Q: What is the target, and where does the antibody sit?

A: It is a VapC family toxin from a type II toxin-antitoxin system of Ignavibacteriota. The modelled site joins helices and loops near both ends of its chain.

Q: Here is the target: MSKILLDTHALLWFDQEPHRFSPKIRKILRSKAVTIFVSPVSLYELYQKQVIGKLPQAAGLVQNIDRRMIDYDFRYLPITARHAIRAASLDWDHRDPFDRLLVAQAMEDSCTIVTTDRRIHESGVPTLW

And the starting Fv: VH: EVQLVESGGGLVQPGGSLRLSCAASGFTIKSFGMHWVRQAPGKGLEWVASIFGVGMMISYADSVKGRFTISADTSKNTAYLQMNSLRAEDTAVYYCARVYYDPDVPHNWGYFAYWGQGTLVTVSS VL: DIQMTQSPSSLSASVGDRVTITCRASQSIFDFLAWYQQKPGKAPKLLIYSADDLQSGVPSRFSGSRSGTDFTLTISSLQPEDFATYYCQQSLDHHLTFGQGTKVEIK

The two are predicted to dock like this:
Amino acid sequence: MSKILLDTHALLWFDQEPHRFSPKIRKILRSKAVTIFVSPVSLYELYQKQVIGKLPQAAGLVQNIDRRMIDYDFRYLPITARHAIRAASLDWDHRDPFDRLLVAQAMEDSCTIVTTDRRIHESGVPTLW
Amino acid sequence: EVQLVESGGGLVQPGGSLRLSCAASGFTIKSFGMHWVRQAPGKGLEWVASIFGVGMMISYADSVKGRFTISADTSKNTAYLQMNSLRAEDTAVYYCARVYYDPDVPHNWGYFAYWGQGTLVTVSS
Amino acid sequence: DIQMTQSPSSLSASVGDRVTITCRASQSIFDFLAWYQQKPGKAPKLLIYSADDLQSGVPSRFSGSRSGTDFTLTISSLQPEDFATYYCQQSLDHHLTFGQGTKVEIK
């Protein structure tokens, strides 16, 4: 089964602005032919921004995350010790720990990342947008 | 200009070993990785192994898993395929290939835009 | 693994003919399909990616299409340089798989 991992913006867009995706990507994200994963990294990023008063538009997603995951048929992709070790050791000049963890998860679990982030595109991990 | 040059093919007996090399120029293996695809005489294309991305992801076809090892030396910009426990059905031309990549295109993985000329491996008693 | 079934295995055609080759996936692969051309003694050449996008430098007489899990490569007016073997390949799964090939021969 092909595995898709959403970055933080992709999760937010799917929840609030699905029109930002092409019709092709929207079909993929709703298909039973793939498994859609969300990383705890993205949840950390959204919750932290809510706590510091940024991204007020994310409040509904944050408050209802478990229900939204069920409604979307999305699954959590847990962060393991292997993911953390690989993220720290990537031979990649991009230092953002969230992006490094996301890329490490994609590598270990053979996921394609849905992202518009040029830095993640440049990592050489399979991406989709 | 992207160029890929395979080497190391030859005649080997069943159960033997052989190491293929793919020297790359015009891009870095560290950034784009490398893939091996083989073609038995008179037969179709078969994907064999891949190494790619900043973490050097590795993936093998089931037919070679446990017998073949893909690796890369980024300082020499060269990928390798170590083939052990060779069988007659491993006889093929072995190509190295690089995927199409454009950071502005939504999906550009898994399409082989660049190929070497191939190196022949013959496994025969 | 996702199986790719090509048909026909071979065909004969004349210069100027319209040629169609089909490829069926064993499951949904969306548009994640490539077409390759291979001439004897040469490496494959990428013609089409994402089911219907022409690779740079490929003549416009080549086109790709999709209907569900069925994919079609069309050559609108066959030229002498188009006699070759053609392969489809899925790129949805990281375990990549090719069709068995279709040989296009001169009639």

How should I read the results?

A: All structures and outcomes here are computed predictions, not experimental findings. Numbering is sequential along each chain, and binder residues carry VH or VL. Each design is compared with the template, the best so far.

Q: What comes of VH S31G, G53Y and P106A?

A: The set is expected to hurt, and the antibody cannot be placed reliably. VH S31 and G53 originally graze target S123 and G124, while VH P106 lies against W129 with a backbone hydrogen bond. Tyrosine may crowd a spot suited to glycine.

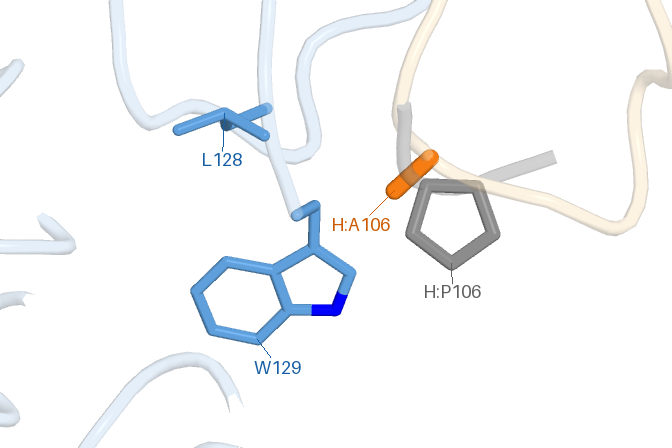
VH P106A beside target L128 and W129, with the old side chain gray, the new one orange and target residues blue. Throughout, dashed lines are the polar contacts of just the one model drawn; the text goes by what most predictions agree on, which may be fewer bonds.

Q: And VH V54Y and M57I with VL L92Q?

A: These are expected to hurt, leaving the pose uncertain. In the template, VH V54 nestles against target L90, W92 and S123, VH M57 meets M107, and VL L92 meets S2. Valine's niche may be too small for a ring.

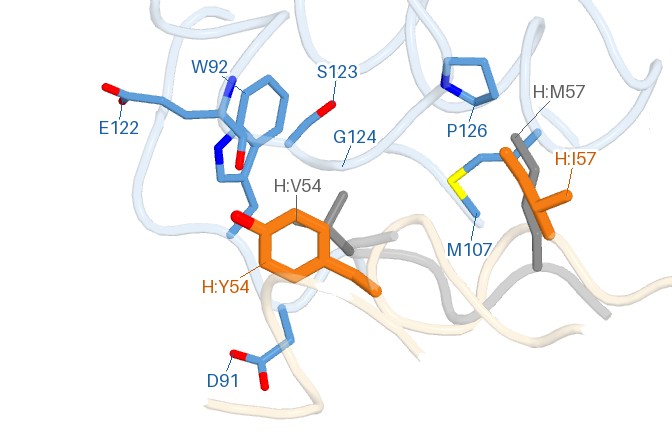
VH V54Y and M57I, overlaid on the earlier pose, near target W92, M107 and S123.

Q: How about VH K30R and Y101K with VL F32I?

A: The combination is expected to hurt, with no dependable placement. Arginine could preserve VH K30's salt bridge to target D91. The other mutations remove rings, VH Y101 against H121 and VL F32 against I28 and L128, perhaps the greater cost.

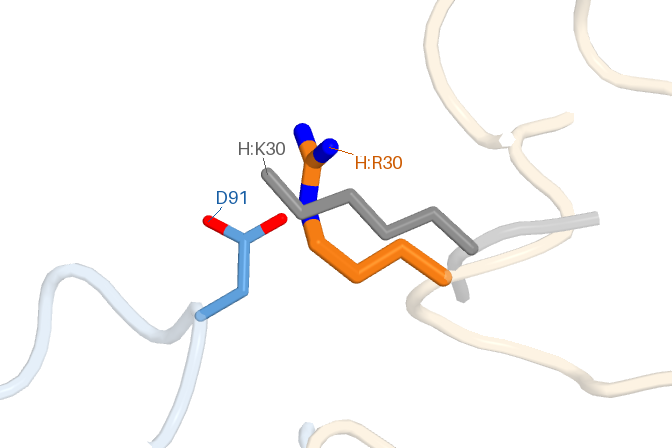
VH K30R beside target D91.

Q: What about VH S31E, V54L and M57V?

A: They are expected to hurt, and the binding mode is unresolved. Larger side chains approach target S123, while a shorter one faces M107. Poor fit is plausible, but no single mutation can be blamed.

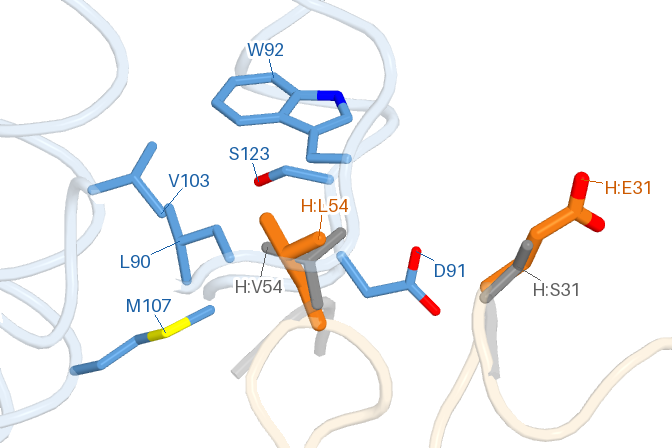
VH V54L and S31E near target L90, W92 and S123.

Q: What does VH G53E with VL L92F do?

A: This pair is expected to hurt, giving no trustworthy pose. Glutamate adds bulk and charge beside target S123 and G124, and phenylalanine enlarges the side chain at S2. Both substitutions of VH G53 occur in losing designs, hinting at limited room.

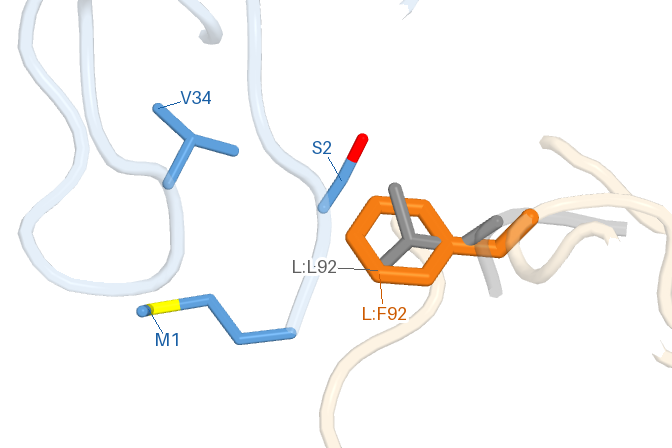
VL L92F near target M1, S2 and V34.

Q: And VH M57L with D104S?

A: Expect them to hurt, with the placement in doubt. VH D104 has no lasting target contact, though it could shape its loop. Leucine, like isoleucine and valine, is branched and may lack methionine's flexible reach toward target M107.

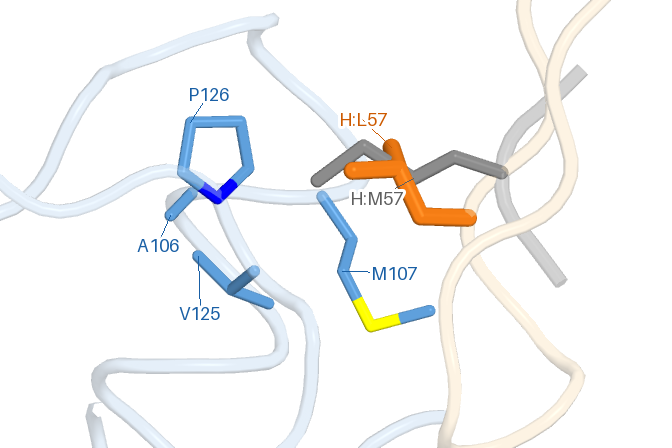
VH M57L near target M107, V125 and P126.

Q: How do VH F52Y and P106R fare?

A: Little change is expected, so the template stays. Either ring at VH 52 rests on target P126. VH R106 keeps the packing and backbone bond with W129 and also reaches S22, without a net benefit.

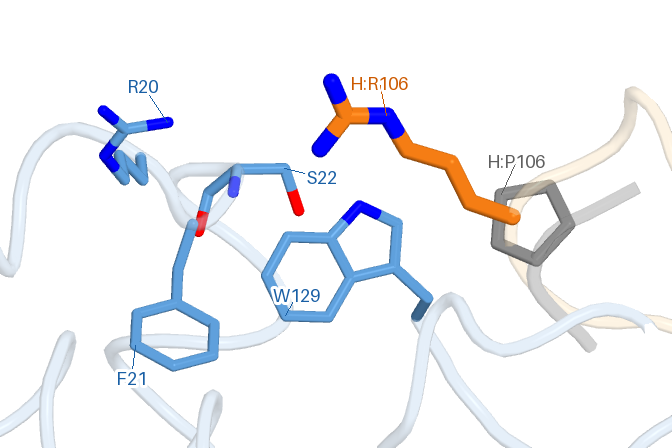
VH P106R near target R20, S22 and W129.

Q: What about VL F30Y, F32I and L92Y?

A: Together they are expected to hurt, and no clear pose emerges. VL F30 originally lies against target I28, S31 and V34, where an added hydroxyl might fit poorly. The design also loses the VL F32 ring and puts a larger residue beside target S2.

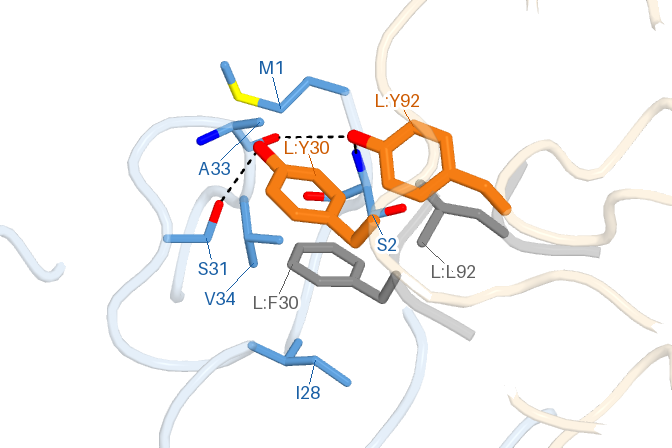
VL F30Y and L92Y near target M1, S2, I28 and V34.

Q: And VH P106G with VL F30I?

A: These are expected to help greatly, and both enter the template. VL I30 keeps target I28 and S31 but trades V34 for K27 and A33. Neighboring VL D31 stops packing against K24 and forms a salt bridge with K27. VH G106 only brushes W129, giving up proline's packing and backbone bond. A compact side chain and a freer loop may seat the antibody better, though their shares cannot be separated.

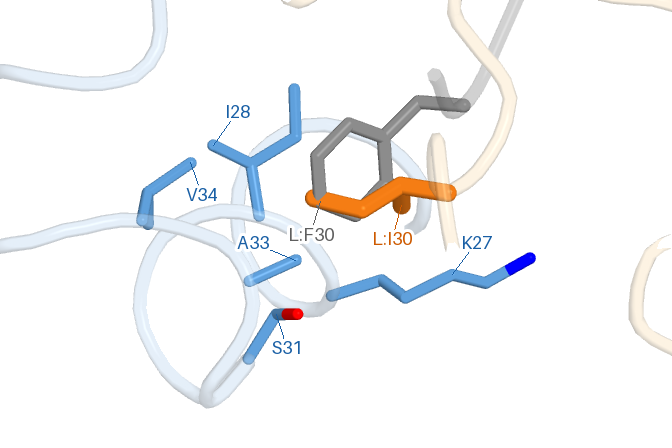
VL F30I among target K27, I28, S31, A33 and V34.

Q: What follows from VH H107L and W109D with VL H94W?

A: The expected effect is about neutral, and none is kept. VH H107 skims target residues 127 to 129, whereas leucine presses against H121 and T127. VH D109 retains tryptophan's contacts with M1 and P126 and adds a hydrogen bond to T127's backbone. VL 94 shifts from S110 to M1 and P126. New contacts need not bring improvement.

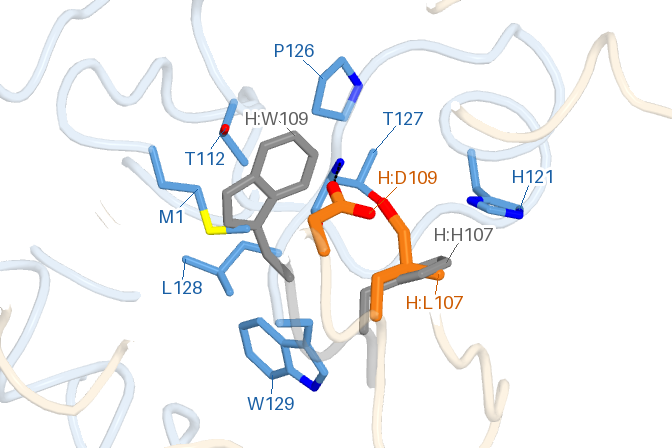
VH W109D and H107L near target M1, H121, P126 and T127.

Q: How about VH F52Y with VL F32W?

A: No real difference is expected, and the template stands. VH 52 again stays on target P126. In this template VL F32 touches I28, and tryptophan extends to M1 and L128. That hydrophobic patch seems to tolerate a larger ring.

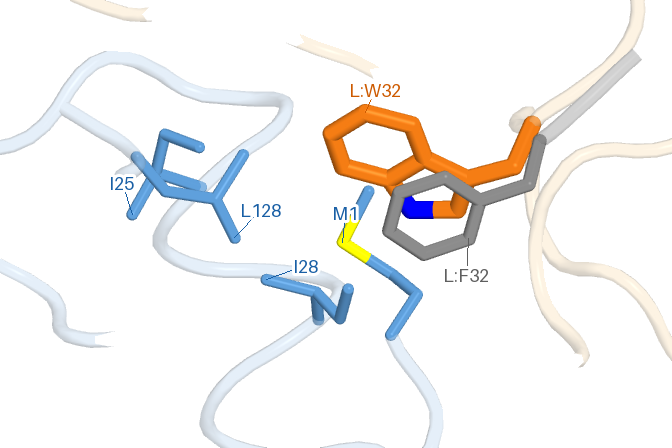
VL F32W near target M1, I28 and L128.

Q: And VH H107N with VL L92F and H94F?

A: This set is expected to help and becomes the template. VL L92 makes backbone hydrogen bonds with target M1 and S2; phenylalanine keeps the bond to M1 and lies against M1, S2 and A33. VL F94 retains S110 and adds P126, while VH N107 stays as peripheral as histidine. Broader aromatic packing may explain the gain. The earlier setback involving VL L92F may therefore reflect its partner, VH G53E, or the older template.

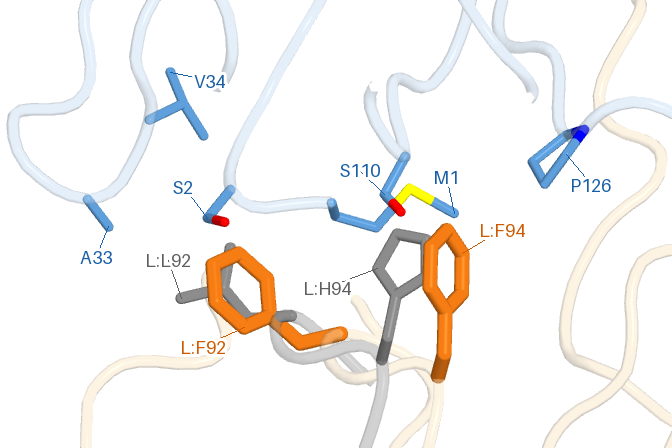
VL L92F and H94F near target M1, S2, A33, S110 and P126.

Q: What do VH Y101L and VL S50P do?

A: They are expected to hurt badly. VH Y101 both packs against and hydrogen-bonds to target H121, but leucine makes no lasting contact. VL S50 bonds to K24 through side chain and backbone, whereas proline merely rests against it. Losing polar anchors on both chains probably outweighs a new contact between VH M57 and target P126.

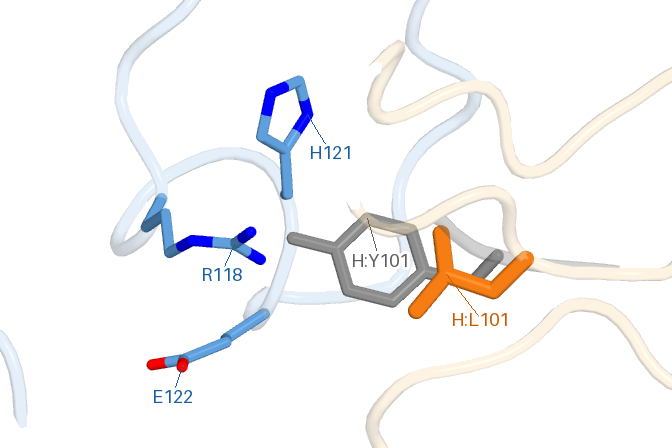
VH Y101L near target R118, H121 and E122.

Q: What about VH S31I with VL F32H?

A: The pair is expected to hurt. VH S31 hydrogen-bonds to the backbones of target E122 and G124; isoleucine loses those bonds and simply contacts E122 and S123. The more polar VL H32 keeps M1 and L128 but loses I28. A new salt bridge from VH D104 to target R118 apparently does not compensate.

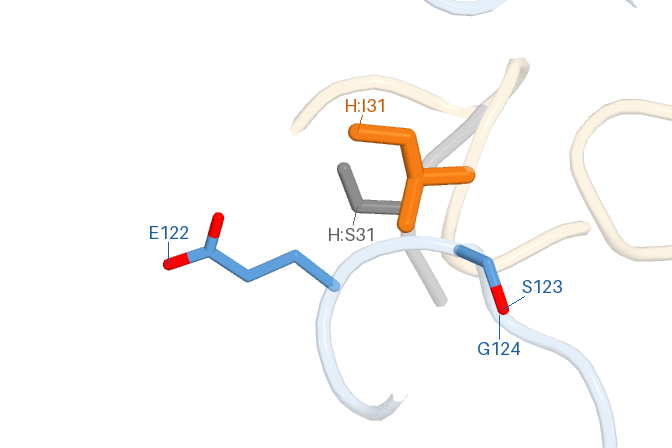
VH S31I beside target E122, S123 and G124.

Q: And VH K30L with VL S28D?

A: These are expected to help, and both are carried forward. VH K30 gives up its salt bridge, hydrogen bond and packing with target D91, as leucine only grazes S123 and G124. VL 28 moves from brushing A33 to firmer contact. These contacts do not readily explain the gain.

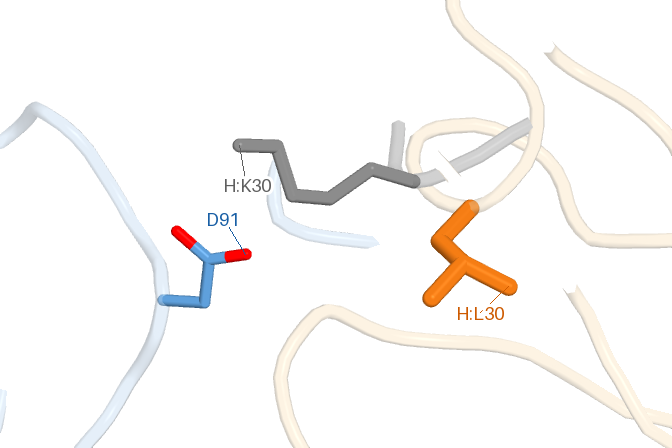
VH K30L near target D91.

Q: Which design is best overall?

A: That latest template, predicted to be far better than the start, with a confidently modelled interface. It carries VH K30L, P106G and H107N, plus VL S28D, F30I, L92F and H94F.

Its sequences are: VH: EVQLVESGGGLVQPGGSLRLSCAASGFTILSFGMHWVRQAPGKGLEWVASIFGVGMMISYADSVKGRFTISADTSKNTAYLQMNSLRAEDTAVYYCARVYYDPDVGNNWGYFAYWGQGTLVTVSS VL: DIQMTQSPSSLSASVGDRVTITCRASQDIIDFLAWYQQKPGKAPKLLIYSADDLQSGVPSRFSGSRSGTDFTLTISSLQPEDFATYYCQQSFDFHLTFGQGTKVEIK

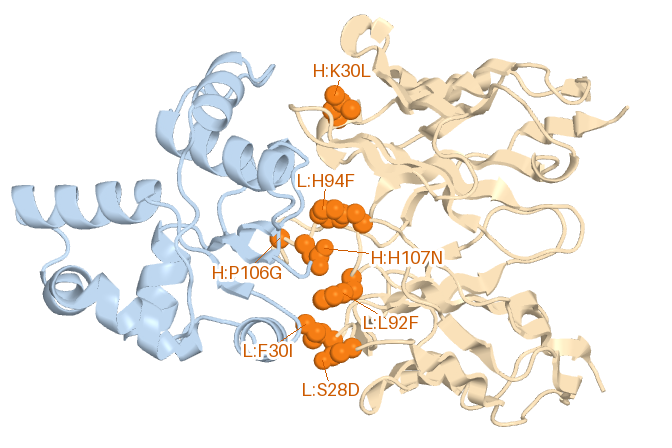
The final complex, with the target pale blue, the binder pale orange and side chains that differ from the start as orange spheres.

Q: What does this target want from a binder?

A: The predictions favor hydrophobic packing surrounded by polar anchors, although every mutation is judged alongside others.

On VL, they favor compact I30 against target K27 and I28, a nonpolar ring at 32 over M1, I28 and L128, and phenylalanines at 92 and 94 facing M1 and P126. Target K24 and K27 are met by acidic VL D31, D52 and D53, with VL S50 hydrogen-bonding to K24.

On VH, they favor small polar S31 at target E122, Y101 at H121, V54 against L90 and W92, M57 at M107, a ring at 52 on P126, and flexible G106. VH N108 supplies hydrogen bonds to target H121, V125 and T127, though it is never varied. The salt bridge to D91 appears dispensable.

The predictions argue against bulk at VH 53 or 54, branched residues at VH 57, isoleucine or histidine at VL 32, and giving up the hydroxyls of VH S31, VH Y101 or VL S50.